Researcher: How does a small helical binder grip a surface where greasy patches lie among charged side chains, many of them arginines? The target is a tyrosine-type recombinase/integrase from Nocardia, possibly just one domain of it.

Target sequence: MGATTADIDDETTLPLAVHIEQFLTDLANANRPANTLRAYRGDLTGFAEHVDGGIDGVTVAAVRGFLSGIADLAPATRKRKRAAVAAFCRWAVRHDLLAANPMDKVDTITVPKTLPRPAPAADIAKVFAAICARRPRKDVALDVLRDRVLFETAYVCGARASEVCELYVEDFDLRLDDEHVRLHGKGGTVRTVLLDDRGYVAMLRLYLDRTGYTAGPMFGAGARTGDSG

Starting binder sequence: SNPLGDLKLSEEKIKFLAENNKEYQKVVKEYFKELEKNGGSSNSPEAKKLGEKMMEIMNIMFDFLLEQFLKQQAAQ

Folding the sequences together gives this model.
């Protein structure tokens, strides 16, 4: 038995709540809203009830126990709670508190989209007609990708063609494990749709990477490019 | 309704899509591993290479589906 300084590591002996507060402090310093921080604190406090000891108790088993304990909650609530834990684990890996992110070993929670309104067949047919009108020209890989992303966005979000066509780059948030989009419906309604299909999210990220768009209409004319990060 | 949800495909055509989708999902998995390694950034040469591979596979599947939809629509 080789007792070493690793057995007395101050970070691994601290209560998990201390690391949770460090994470929340970092988010506050990044100007996250107080309501967001309050929600994260609540979610992570609940997660801590499934963790034995400090940070070294944040294991795949602990994460699975937490997810099992929230299985009866609404799907959107489960997704948000999972996102909070994922964000904390990613932060902990960045700060060398965890060697690996235990969320990598759990299945993605499937979240039903917000209750969809039926997309009018005429709007969907307009999307296909626009694609068909463009096929005789030389295909540019970016044009095909744009049409694909537009089409997939309507499907994934259960959205009307008009809602998809009015999306701005700013309506999308593609932070890992917190991907979502804000849809602006008729009458000024706004709904947030979680983007939980990684295949679709990859496609969306590819489109933004290839266009360089940082602001403006996602699919329409007038999108702006800027310094890519 | 889903525009592609009403498309009828033979077993051979379904197998073609499934094989390409399987390859696409493998590349997507590697892509997200690369992003996690780089703090969520897709700027690395490896992420860009994986993006090109995803692009190729997506175009194959999308062109195939669009062609089948147009054939079915014209037959009505």
């Amino acid at each position: 038995m080789g007792a070493t300084t690793a057995d007395i590591d101050d970070e691994t002996t601290l209560p998990l709540a201390v690391h949770i507060e460090q994470f929340l402090t970092d988010l506050a310093n990044a100007n996250r809203p107080a309501n967001t921080l309050r929600a994260y604190r609540g979610d992570l406090t609940g997660f801590a009830e499934h963790v034995d000891g400090g940070i070294d108790g944040v294991t795949v088993a602990a994460v699975r126990g937490f997810l099992s304990g929230i299985a009866d909650l609404a799907p959107a609530t489960r997704k948000r709670k999972r996102a909070a834990v994922a964000a904390f684990c990613r932060w902990a890996v960045r700060h060398d508190l965890l060697a690996a992110n235990p969320m990598d070993k759990v299945d993605t929670i499937t979240v039903p989209k917000t209750l969809p309104r039926p997309a009018p067949a005429a709007d969907i047919a307009k999307v296909f007609a626009a694609i068909c009108a463009r096929r005789p020209r030389k295909d540019v890989a970016l044009d095909v990708l744009r049409d694909r992303v537009l089409f997939e966005t309507a499907y994934v979000c259960g959205a009307r063609a008009s809602e998809v066509c009015e999306l701005y780059v700013e309506d999308f948030d593609l932070r890992l494990d917190d991907e979502h989009v804000r849809l602006h419906g008729k009458g000024g309604t706004v709904r947030t749709v979680l983007l939980d299909d990684r295949g679709y999210v990859a496609m969306l990220r590819l489109y933004l990477d290839r266009t360089g768009y940082t602001a403006g209409p996602m699919f329409g004319a007038g999108a702006r490019t800027g310094d890519s990060g | 309704s889903n525009p592609l949800g009403d498309l009828k495909l033979s077993e051979e055509k379904i197998k073609f899509l499934a094989e390409n989708n399987k390859e696409y999902q493998k590349v997507v998995k590697e892509y997200f591993k690369e992003l996690e390694k780089n703090g969520g950034s897709s700027n690395s040469p490896e992420a860009k290479k994986l993006g090109e591979k995803m692009m190729e596979i997506m175009n194959i599947m999308f062109d195939f589906l669009l062609e089948q939809f147009l054939k079915q629509q014209a037959a009505q």

Modeller: It has to cover those patches without burying unpaired charges. All the structures and binding effects here are computed, not measured in a laboratory. Each trial is compared with the best design so far, initially the starting binder.

Researcher: What does F32L/F69L do?

Modeller: The binder's Phe32, in helix 1, rests against the target's Leu176, Arg198, Val201 and Ala202, while Phe69 in helix 2 has no steady partner. The modelled interaction gets much weaker, with no reliable bound arrangement. Leucine may underfill the space around position 32, though either mutation could be responsible.

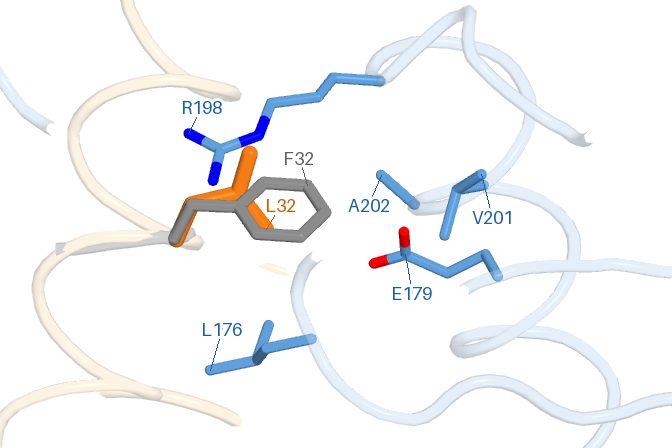
F32L overlaid on the earlier pose, with the old side chain gray, the new one orange, and target residues including Leu176 and Arg198 blue. Dashes in these pictures mark polar contacts in a single prediction; only those that persist from model to model count as bonds in the text.

Researcher: And F32L/D63E?

Modeller: The same ring is replaced, along with Asp63 in helix 2, which makes no lasting target contact. This is predicted to weaken binding greatly, and placement is again uncertain. Suspicion falls on the shared F32L.

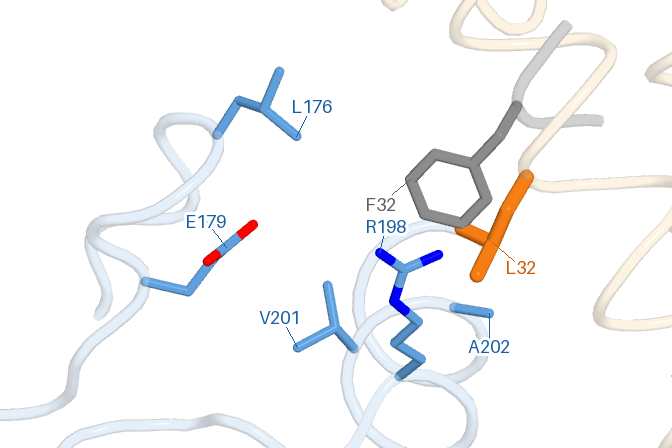
F32L beside the target's Leu176, Arg198 and Val201.

Researcher: What about P3S/F32M?

Modeller: Pro3, in the opening loop, has no regular partner, and Phe32 has the same neighbours. The pair is expected to reduce affinity sharply, leaving no trustworthy pose. Flexible methionine may be a poor substitute for a flat ring, although losing proline could also matter.

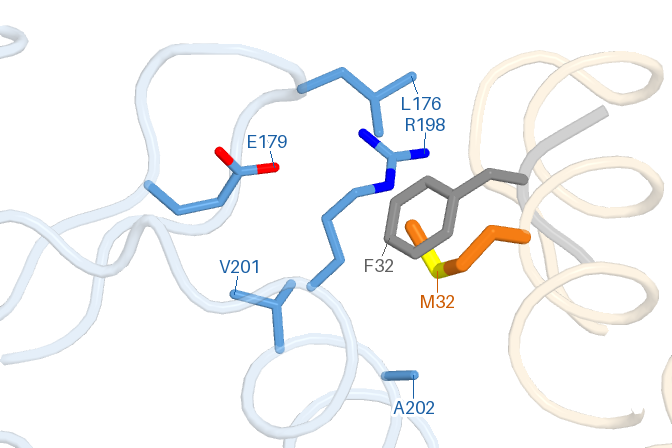
F32M near the target's Leu176, Val201 and Ala202.

Researcher: How does M55V fare?

Modeller: Met55 in helix 2 reaches the target's Ala141 and Leu206. The modelled interaction gets weaker. The binder shifts, bringing Val55 against the target's Arg210 instead and its own Phe62 against Ile131. Short, branched valine probably lacks methionine's reach.

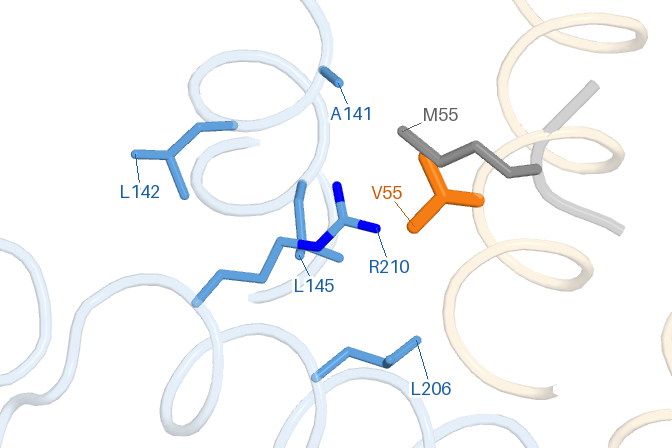
M55V with the target's Ala141, Leu206 and Arg210.

Researcher: What happens with N43D?

Modeller: Asn43, in the loop between the helices, only grazes the target's Gly229. Predicted binding is essentially unchanged. The binder's Phe62 picks up Ile131, but Asp43 finds no steady partner, so its charge presumably contributes little. The starting design stays.

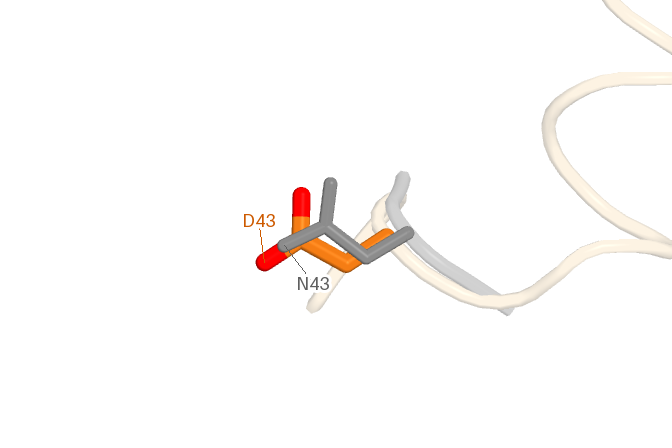
N43D with the old binder overlaid on the new pose and no target residue near enough to draw.

Researcher: And E36R/N59D?

Modeller: Glu36 in helix 1 touches the target's Leu176 and forms a salt bridge with Arg198, while Asn59 in helix 2 is unengaged. Together the mutations are expected to enhance affinity, making this the best design so far. In a shifted pose, Arg36 keeps Leu176 and pairs with Asp177, though it sits near the like-charged Arg198. Asp59 bridges to Lys138 and Arg148, and the binder's Phe62 and Leu66 gain contacts. Better charge matching is plausible, but neither mutation can take sole credit.

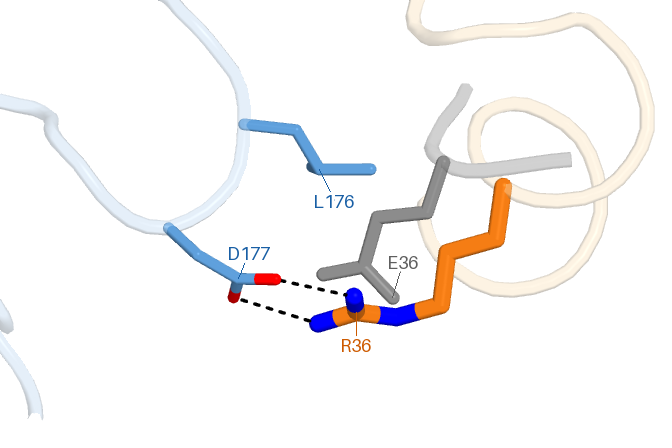
E36R by the target's Leu176 and Asp177, with the old binder overlaid on the new pose.

Researcher: What comes of G5E/G51W?

Modeller: Gly5 in the opening loop has no stable contact, and Gly51 in helix 2 just brushes the target's Leu206. The modelled interaction gets far weaker, and no dependable pose emerges. Tryptophan may not fit where glycine leaves the chains close, or Glu5 may disturb the loop.

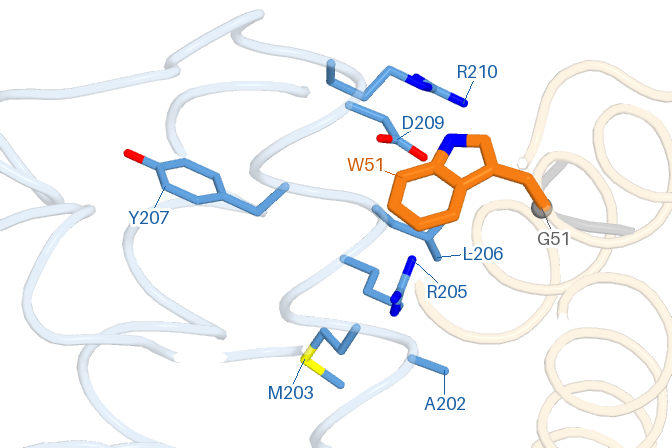
G51W overlaid on the earlier pose near the target's Met203, Leu206 and Arg210.

Researcher: How about F69W?

Modeller: In the best design so far, Phe69 lies against the target's Cys132 and Ala133. The mutation is predicted to strengthen binding and is carried forward. Trp69 keeps those neighbours and adds Pro136, suggesting that its broader ring covers more nonpolar surface.

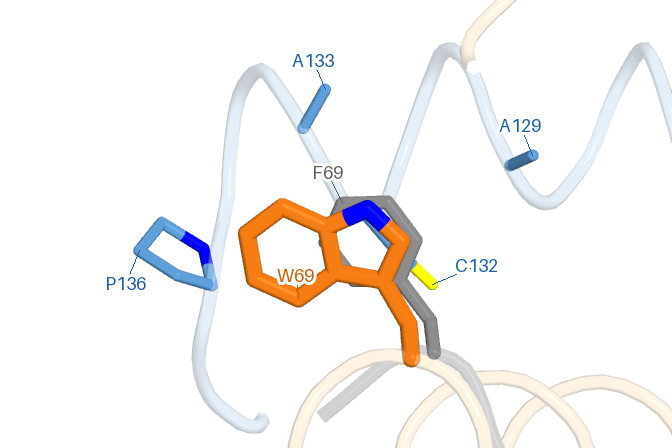
F69W with the target's Cys132, Ala133 and Pro136.

Researcher: What does L4A/N21K do?

Modeller: Leu4 in the opening loop skims the target's Ala130, and Asn21 in helix 1 touches Ile124. Expected affinity is greatly reduced. Neither replacement holds a contact, and helix 2 loses its links to Ile131 and Lys138. These small contacts hardly explain so large an effect, so the binder's own packing may be disturbed.

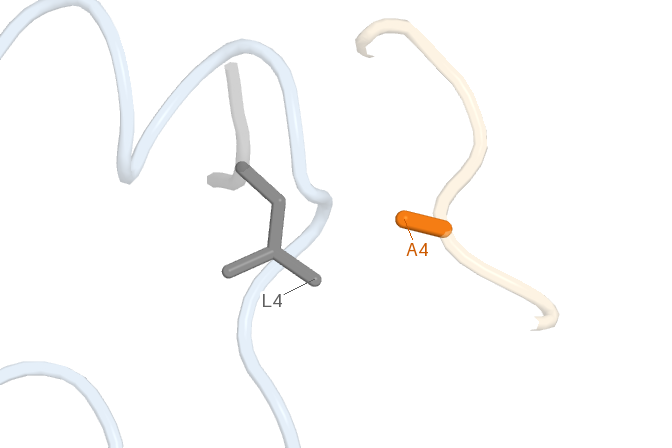
L4A with the old binder overlaid on the new pose and no target residue within drawing range.

Researcher: And Y24F/L66I?

Modeller: Tyr24 in helix 1 lies on the target's Gly199 and hydrogen-bonds to its backbone. Leu66 in helix 2 meets Cys132, Pro136, Arg137 and Lys138. The pair is predicted to weaken binding severely. The binder moves, losing its Asp63 bridge to Lys138. Phe24 touches Gly199 and Met203 but has no hydroxyl for the hydrogen bond, while Ile66 meets Phe128, Cys132 and Arg135. The missing bond is a likely cost, and isoleucine's branching may add another.

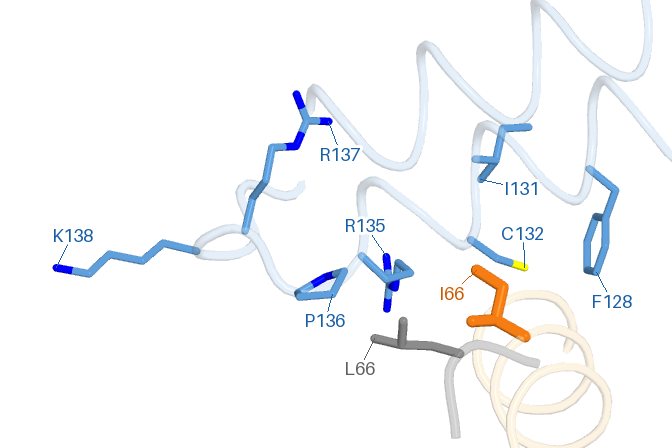
L66I among the target's Phe128, Cys132, Arg135 and Pro136.

Researcher: What about F32M/L70R?

Modeller: Phe32 still occupies its patch around the target's Val201, and Leu70 in helix 2 touches Pro136. The modelled interaction gets much weaker. With the binder displaced, Met32 only brushes Leu176, Glu179 and Arg198, and Arg70 scarcely reaches Arg135. Both nonpolar contacts fade, and repulsion between the arginines may contribute.

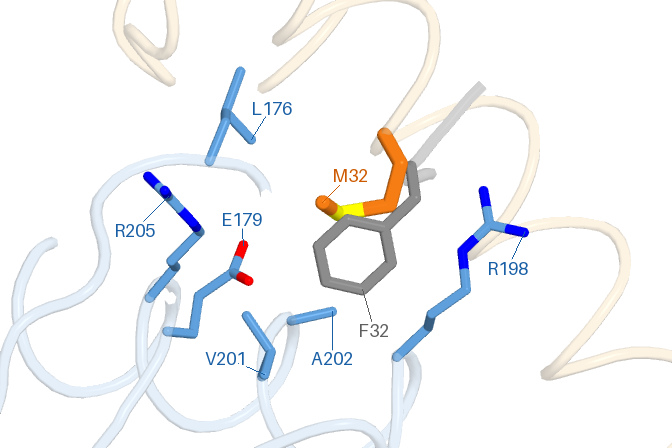
F32M with the target's Leu176, Glu179 and Arg198.

Researcher: How does L7Q/Y24K turn out?

Modeller: Leu7 in the opening loop lightly touches the target's Ala129, and Tyr24 holds Gly199. A large reduction in affinity is expected, with no credible placement. Lysine probably cannot reproduce tyrosine's ring and positioned hydroxyl, but the effect of Gln7 is not separated out.

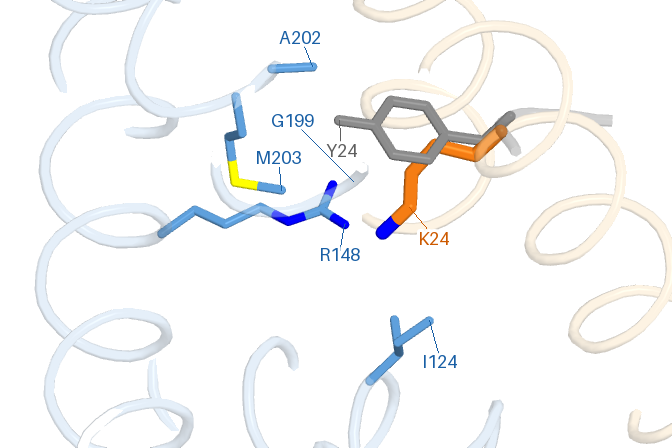
Y24K overlaid on the earlier pose near the target's Arg148, Gly199 and Met203.

Researcher: And F62W/L66E?

Modeller: Phe62 in helix 2 contacts the target's Phe128, Ile131, Cys132 and Val144, and Leu66 touches Cys132 and the stretch from Pro136 to Lys138. The modelled interaction gets stronger, so this becomes the best design so far. The binder repositions, with Trp62 against Phe128, Arg148, Phe151 and Glu152, and Glu66 forming salt bridges with Arg135 and Arg148. The binder's Pro3 reaches Ile124 and Tyr155, and Leu4 reaches Phe128, although Asn21, Asp63 and Leu65 lose earlier partners. A larger ring and a complementary charge may both help.

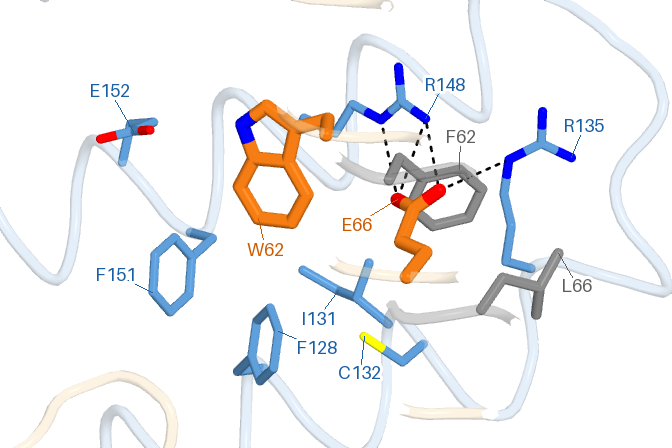
F62W/L66E with the target's Phe128, Arg135, Arg148 and Phe151.

Researcher: What happens with L4Y/M58F?

Modeller: Leu4 now touches the target's Phe128, and Met58 in helix 2 touches Met203. Predicted affinity stays about level, and the pair is not kept. Tyr4 adds Phe151 and Phe58 adds Leu145, Arg148 and Glu152, while the binder's Pro3 loses Ile124. The wider contact brings no clear benefit, for reasons the contacts leave open.

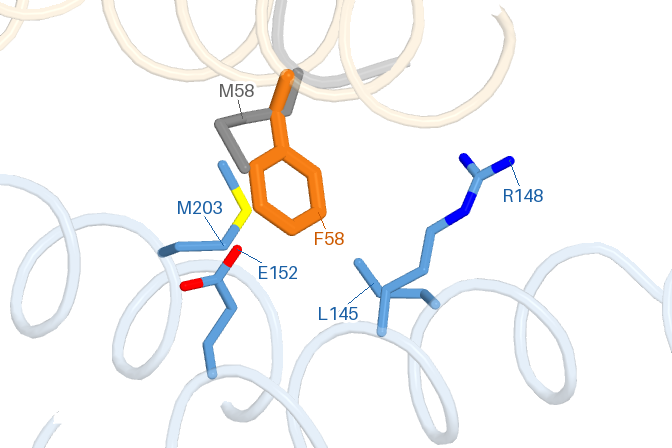
M58F with the target's Leu145, Arg148, Glu152 and Met203.

Researcher: And F32L alone?

Modeller: Phe32 still contacts the target's Leu176, Arg198, Val201 and Ala202. The mutation is predicted to weaken binding. Leu32 retains only Arg198, which supports the inference that the ring is needed to span this patch.

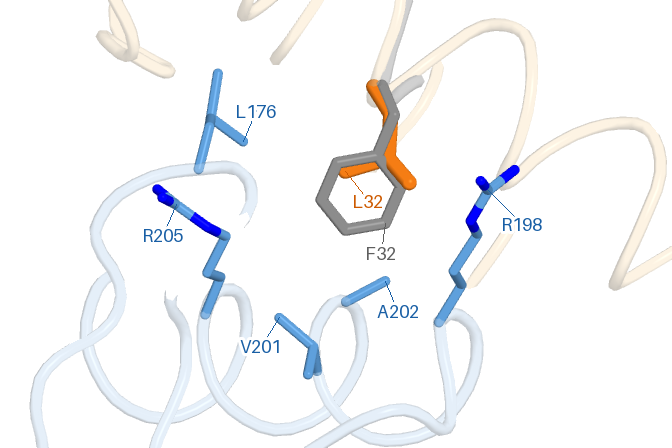
F32L with the target's Leu176, Arg198, Val201 and Ala202.

Researcher: What does L4I/E66K do?

Modeller: Leu4 rests on the target's Phe128, while Glu66 touches Cys132 and pairs with Arg135 and Arg148. This is expected to reduce affinity. Ile4 adds Phe151, but Lys66 keeps only Cys132, and the binder's Pro3, Leu7 and Met55 lose contacts. Charge reversal beside the arginines is the likelier cause, though it is not isolated.

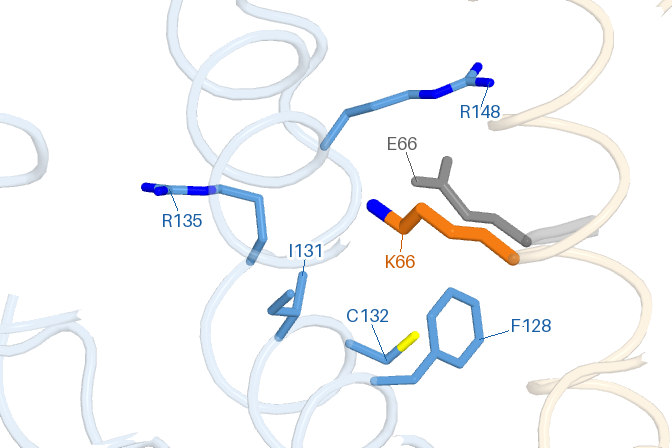
E66K near the target's Cys132, Arg135 and Arg148.

Researcher: Which design is best overall?

Modeller: The one carrying E36R/N59D/F62W/L66E/F69W. It has a confidently modelled interface and is predicted to bind far more strongly than the start.

Final binder sequence: SNPLGDLKLSEEKIKFLAENNKEYQKVVKEYFKELRKNGGSSNSPEAKKLGEKMMEIMDIMWDFLEEQWLKQQAAQ

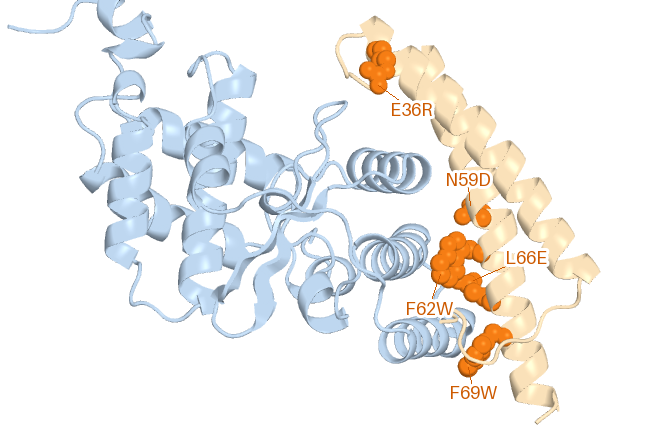
The final complex, with the target pale blue, the binder pale orange and the changed side chains as orange spheres.

Researcher: So what does this target want from a binder?

Modeller: In the binder's first helix, the predictions favor phenylalanine at 32, spanning the target's Leu176 to Ala202 patch, and tyrosine at 24, bonded to the Gly199 backbone. In the second, they favor a long nonpolar side chain at 55 beside the target's Leu206, and tryptophans at 62 and 69 around Phe128 and Cys132. Acidic residues at 59 and 66 suit the target's Arg148 and Arg135, and arginine at 36 suits Asp177. The support is most direct at 32, 55 and 69, where mutations appear singly.

The predictions argue against removing the ring at 32 or shortening 55 to valine. More tentatively, they disfavor replacing Tyr24, adding bulk at 51, and putting positive charge at 66 or 70, near the target's arginines.